Designing a minibinder against Sjogrens syndrome scleroderma autoantigen 1

This site poses two chemical problems at once: covering a greasy, methionine-rich helical surface flanked by charges, and satisfying the exposed backbone of the neighbouring loop. It belongs to Sjogrens syndrome scleroderma autoantigen 1 from the TACK group, and the binder was a 64-residue miniprotein. All structures and binding outcomes here were computed, not measured.

Target sequence: MRIFVSREKDEAIRMKRMVDLLRSGATMLADVCPICNSPLFKLKSGEIFCPGCEKRVIFVKEGEDITKITQIQAISELTSTASQKIMELTNMAKFESDLDRLYEIGRCVLTWLEIFERVRKMQA

Starting binder: NGEESEEERRKREERERAFRGFNRILREAKTKEEALEMVRELFKDSENYKLMRFFLPLIEGLFA

Predicted complex (target, then binder):
């Protein structure tokens, strides 16, 4: 059975994470995550963490431009996702014999290839 | 596009002061009641009630 977390429970979980971070000695920053607008926290290690982006770990040396680093990480994550989707679609096409389905897979591959190429230019 | 207006700079600096003040409160307050009073004083002349309402539950959780 899967546990569904309500909107109110989600906010309580985020608040608890923030309290736990503060108890551990982290400092809450005035900067916010540009993706989810959660306040960022500086850990004792010097690393920057976003409690609202569970899948993201942001590592920044003190004094670096947090906005630039967060943008670089977001573009890097999109690049990885695009590569993964292209691989998945390629494998689906390999074993697909229905021409209508094969055409749709091809259209998706073209979409993700275009995304991949655009984010690669942003990283150059 | 990356240039900050004078109003945006003022708002950013006010926010930075509020966060520094909050972190100081967490280090110095000995009781929940003291921390809550210090937060209210930090925002005494501020209209940023959203930020104050964000800080208050953190104090409740830390001193629970």

At the start, binder helix 1 followed the target loop. Its R15 and N23 hydrogen-bonded to the backbone of target A30 and M28, respectively, while its F19, F22 and L26 supplied nonpolar contacts. On helix 3, binder F54, F55, P57, L58 and L62 covered the target's helical surface and M28, and the G61 backbone bonded to target R23. Every swap below was in the binder.

1. Variant N23V with F55A was predicted to be strongly affinity-lowering relative to the start. Both original residues had engaged target M28, the asparagine through a backbone hydrogen bond and the phenylalanine by packing. Valine cannot make that bond and alanine has little reach, but no reliable pose emerged to show which mattered.

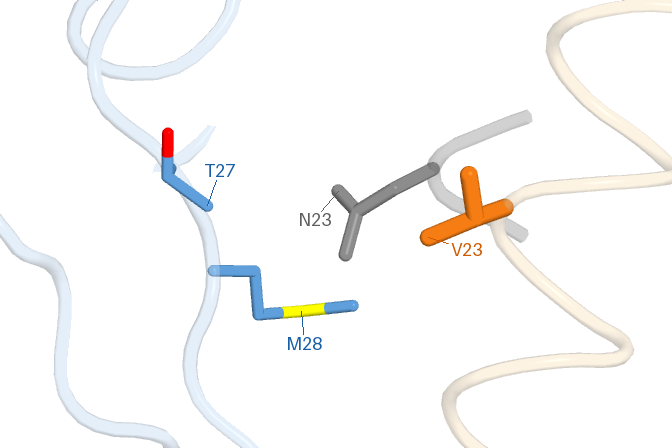
N23V near target T27 and M28, with the old side chain gray, the new one orange and target residues blue. The close-ups each come from a single predicted structure, whose polar contacts are dashed; the text follows the consensus of the predictions, so the two can differ.

2. For F54I with F55Y, modelled affinity fell sharply below that of the start. Binder F54 had spanned target M18, M28 and P39, and F55 had also leaned on that M28. The variant could not be placed with confidence; perhaps branching or the added hydroxyl disturbed this nonpolar cluster.

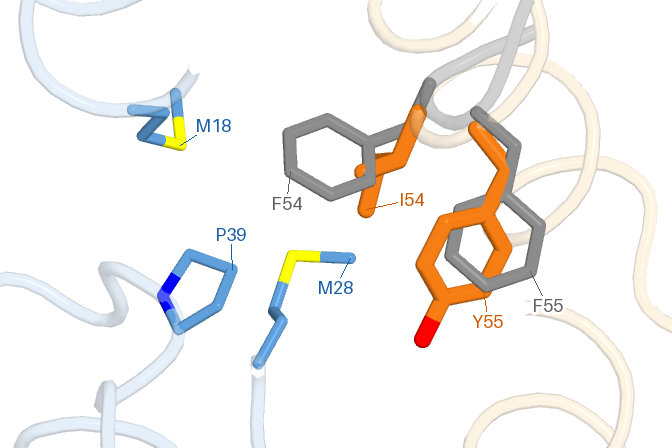
F54I and F55Y, laid onto the earlier design's pose, with target M18, M28 and P39.

3. Versus the starting design, F55I with L58F was predicted to bind far worse. Binder L58 had nestled among target M15, L22 and M28, where a ring may be too bulky, and F55I removed an aromatic neighbour of target M28. The new binding geometry remained uncertain.

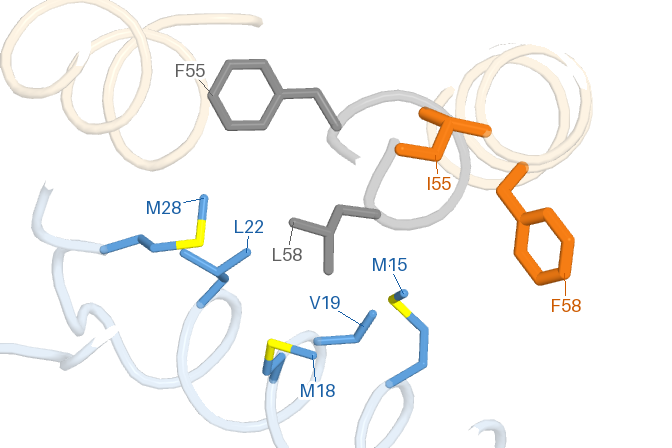
L58F and F55I, overlaid on the earlier pose, with target M15, L22 and M28.

4. Variant N23R with L58I showed a large computed loss in affinity. There was no trustworthy pose to inspect. Arginine may be too long to reproduce the bond to the target M28 backbone, and isoleucine, though as greasy as leucine, presents a different shape to the target helix.

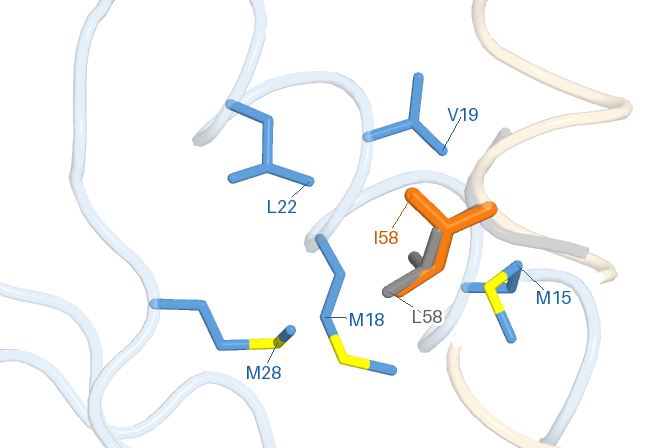
L58I, superposed on the earlier pose, among target M15, M18, V19, L22 and M28.

5. Variant F54L with P57R was modelled as affinity-enhancing. Binder R57 kept proline's contact with target M15 and added a salt bridge to target E11. Binder L54 left the ring's partners, target M18, M28 and P39, for target M15. Either the charge pair or the repacking could have helped, and both swaps were carried forward in the best design so far.

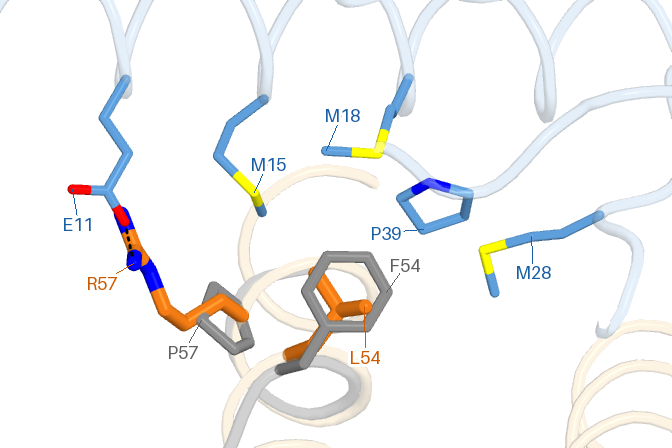
F54L and P57R with target E11, M15, M18, M28 and P39.

6. For L58T with A64G, predicted affinity fell relative to the best design so far. Binder L58 had pressed against target M15, M18, L22 and M28, which threonine only grazed, and binder L54 and F55 lost their packing too. Since A64 had merely brushed target R23, the shrunken hydrophobic centre seemed the likelier cause.

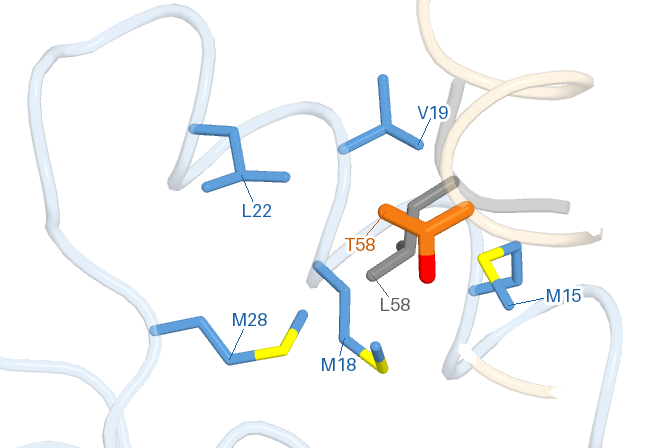
L58T facing target M15, M18, L22 and M28.

7. Versus the best design so far, L54Q with L62N was expected to bind worse. Binder Q54 scarcely reached target M15, and N62 kept the backbone bond to target R23 but gave up packing against target V19 and L22. New contacts, from binder F22 to target L22 and the A64 backbone to target R23, apparently did not compensate.

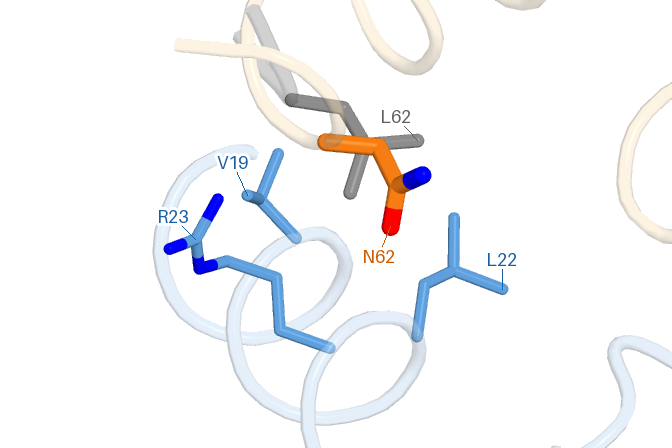
L62N beside target V19, L22 and R23.

8. Variant E16S with N23L brought a large predicted loss in affinity. Binder E16 had only skimmed target A30, so suspicion fell on leucine, which resembles asparagine in size but cannot hydrogen-bond through its side chain to target M28. No dependable pose was available to confirm this.

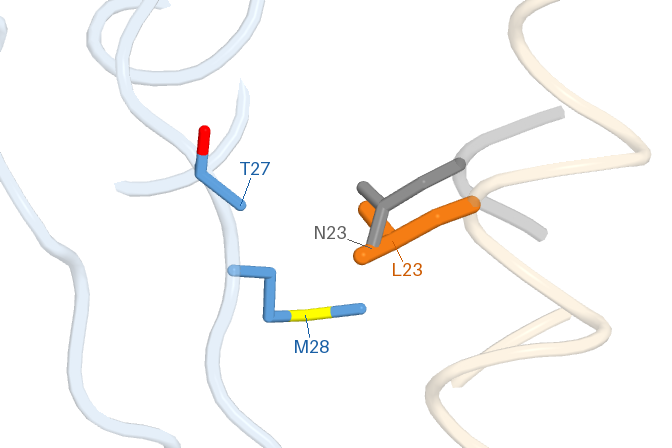
N23L next to target T27 and M28.

9. Variant R15M with L54A was computed to be strongly affinity-lowering. It removed the group that had bonded to the target A30 backbone and most of a side chain that had covered target M15. Weakening both helices' contacts together may explain why no convincing complex formed.

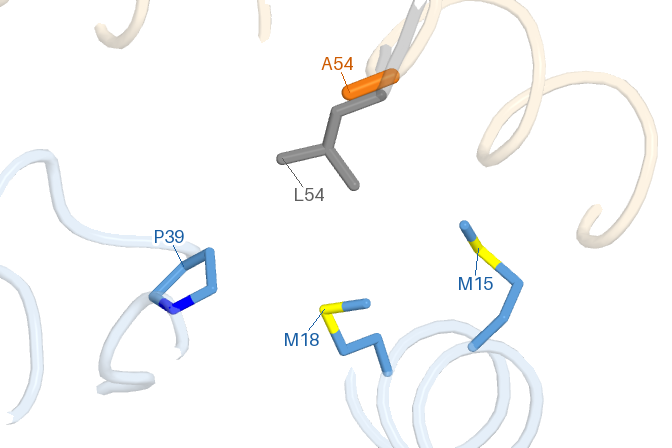
L54A with target M15, M18 and P39.

10. For F22Y with A64E, expected affinity dropped below that of the best design so far. Tyrosine rested on target M28 as phenylalanine had, and glutamate, like alanine, hardly met target R23. The contacts did not explain the decline.

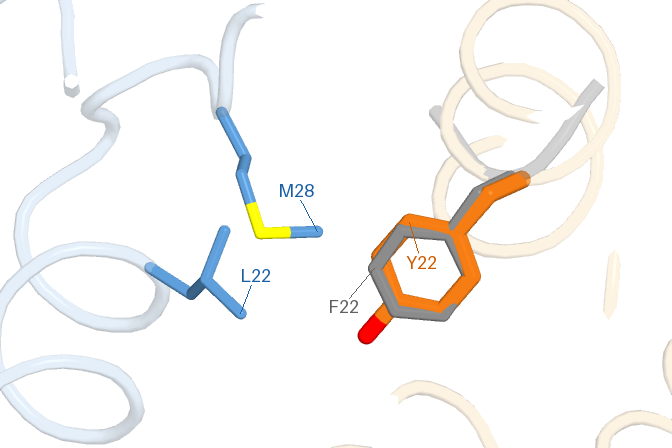
F22Y against target L22 and M28.

11. Compared with the best design so far, N23I with L54M was predicted to bind much worse. Isoleucine had no polar group for the target M28 backbone, while methionine offered target M15 a more flexible partner than leucine. With the pose unresolved, the missing bond was only a plausible cause.

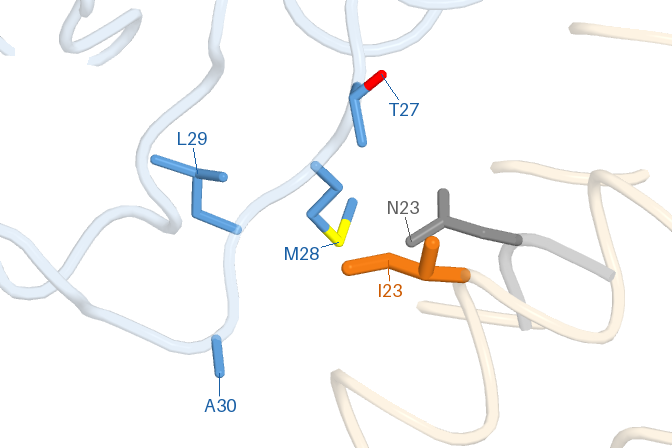
N23I along target T27, M28, L29 and A30.

12. Variant N23Q with L58A gave a large modelled loss in affinity. Glutamine preserved the bond to target M28, but alanine made only glancing contact with the target helix. Binder L26 and F55 lost their packing, and L54 shifted from target M15 to M18, suggesting that L58 had helped seat its neighbours.

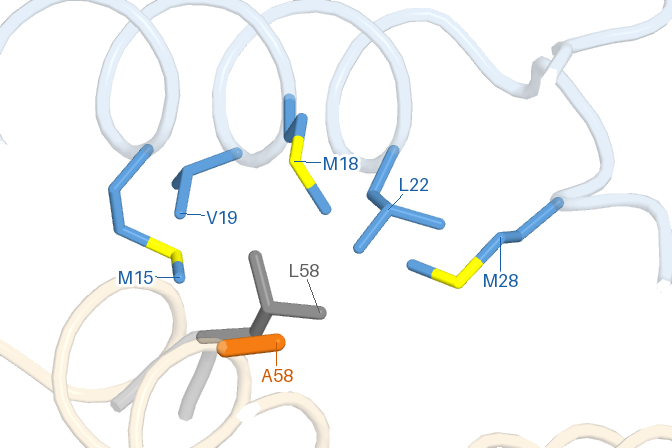
L58A opposite target M15, M18, V19, L22 and M28.

13. Variant F19M with L54T was predicted to lower affinity severely. Methionine retained the ring's contacts with target M28, L29 and A30, and binder E16 settled against that alanine. Threonine, however, largely let go of target M15. That may have contributed, though the contact changes looked modest for so large a drop.

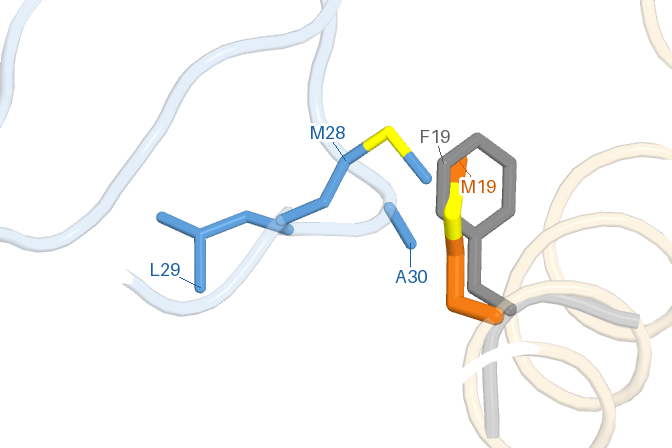
F19M over target M28, L29 and A30.

14. For R15A with E16I, computed affinity fell against the best design so far. Alanine lost arginine's hydrogen bond to the target A30 backbone and found no lasting contact. Isoleucine stayed as marginal to target A30 as glutamate had been, so it seemingly offered nothing in exchange.

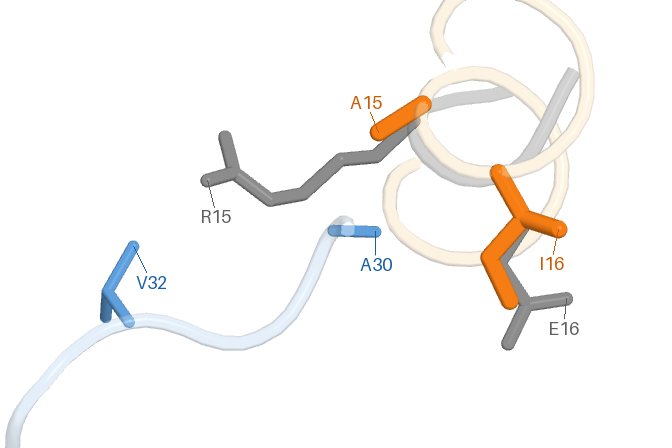
R15A and E16I near target A30 and V32.

15. Versus the best design so far, F22L with G61S was modelled as binding far worse. The new leucine barely reached target M28, and binder L54 and F55 came away from target M15 and M28. Serine kept the backbone bond to target R23, although adding a side chain there might have crowded the helices.

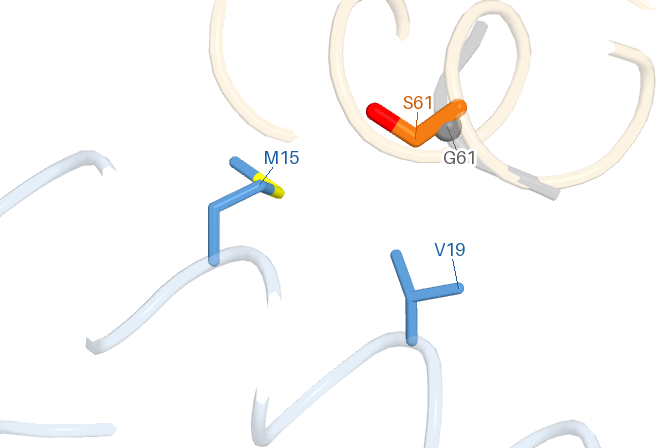
G61S facing target M15 and V19.

16. Variant F22K with N23Q showed a predicted loss in affinity. Glutamine again bonded to target M28, but lysine made no stable contact, plausibly because its charge suited this greasy patch poorly. Binder L26 gained contact with target M28, while binder R15 lost its bond and F19 lost its packing against target M28 and A30.

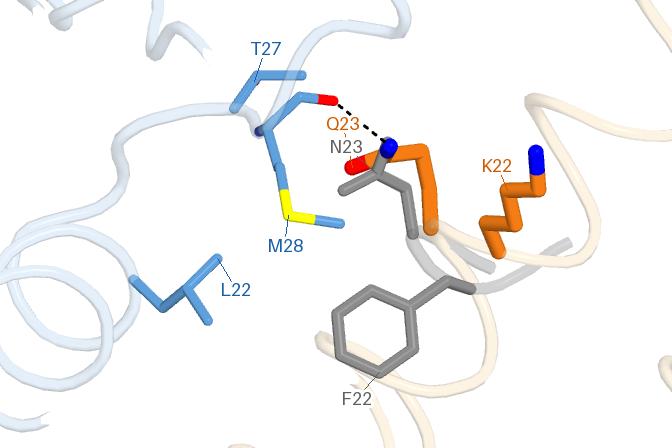
N23Q and F22K with target L22, T27 and M28.

17. Variant R15E with L62Q was modelled as sharply affinity-lowering. Glutamate, which cannot donate hydrogen bonds as arginine does, lost hold of target A30. Binder Q62 kept the backbone bond to target R23 and lay against target L22 and R23, but left target V19. Both changes may have been costly.

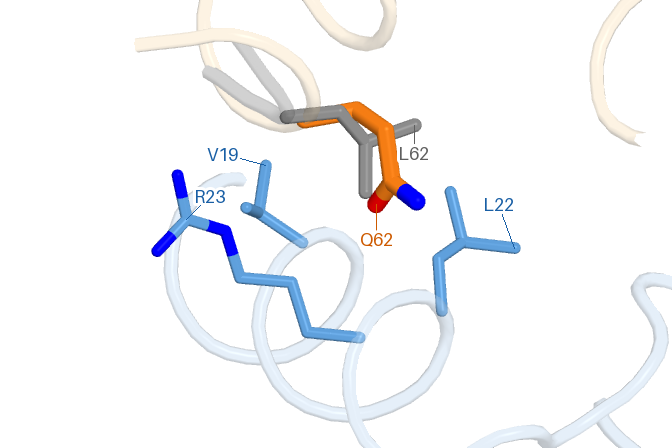
L62Q with target V19, L22 and R23, the old binder laid onto the new pose.

18. For F19V with L62I, predicted affinity rose above that of the best design so far. The smaller valine still covered target M28, L29 and A30, and isoleucine held target L22 and R23 while releasing target V19. Binder E16 now packed against target A30 and binder F22 against target L22, although L58 left target M28. The helices may have seated more comfortably, and both swaps were kept.

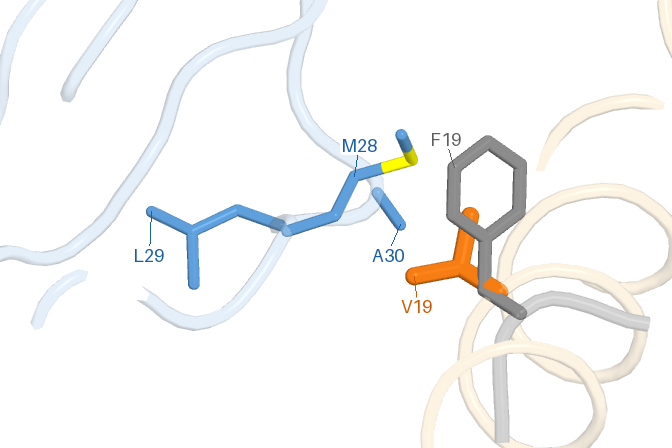
F19V against target M28, L29 and A30.

19. Versus that updated design, V19F with F22M was expected to bind worse. The restored phenylalanine met the same loop residues as valine, but binder E16 lost its packing on target A30. Methionine kept target M28 without reaching target L22. Binder L58 regained target M28, apparently too little to offset these losses.

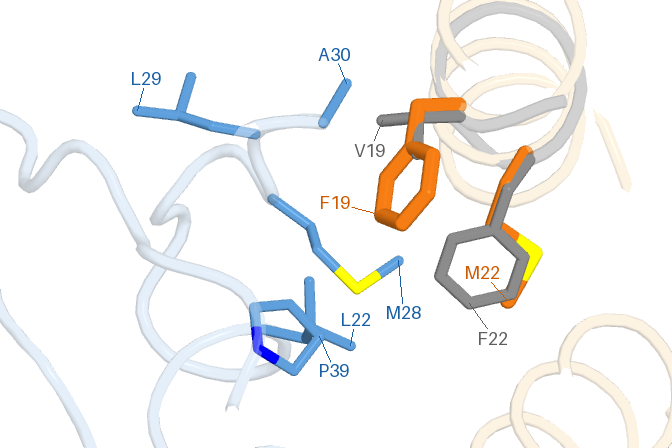
V19F and F22M with target L22, M28, L29 and A30.

The best design overall was variant 18, carrying F19V, F54L, P57R and L62I. It was predicted to bind far better than the start, with a confidently modelled interface.

Final binder: NGEESEEERRKREERERAVRGFNRILREAKTKEEALEMVRELFKDSENYKLMRLFLRLIEGIFA

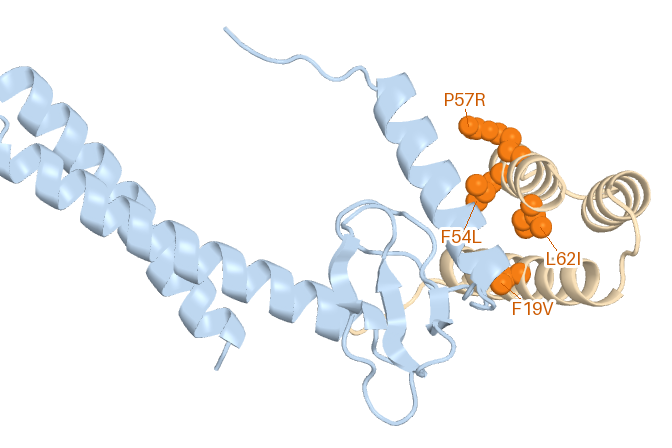
The whole final complex, target pale blue and binder pale orange, with side chains that differ from the start as orange spheres.

The predictions favored a nonpolar centre with polar anchors around it, though swaps always came in pairs, so single-position preferences remain inferences. At the centre, they favored binder L58 against target M15, M18 and L22, and binder F22 and F55 against target M28; every variant replacing one of these three fared worse. Around them, the best design used aliphatic side chains: binder V19 on the target loop, L54 on target M15, and L26 and I62 on target L22.

The favored anchors were binder R15 and N23, hydrogen-bonding to the target loop backbone, and binder R57, pairing with target E11, along with a backbone bond from binder I62 to target R23. The predictions argued against nonpolar residues at binder positions 15 and 23, small or polar ones at 54 and 58, and amides at 62. Even among hydrophobic residues, shape appeared to count for more than bulk.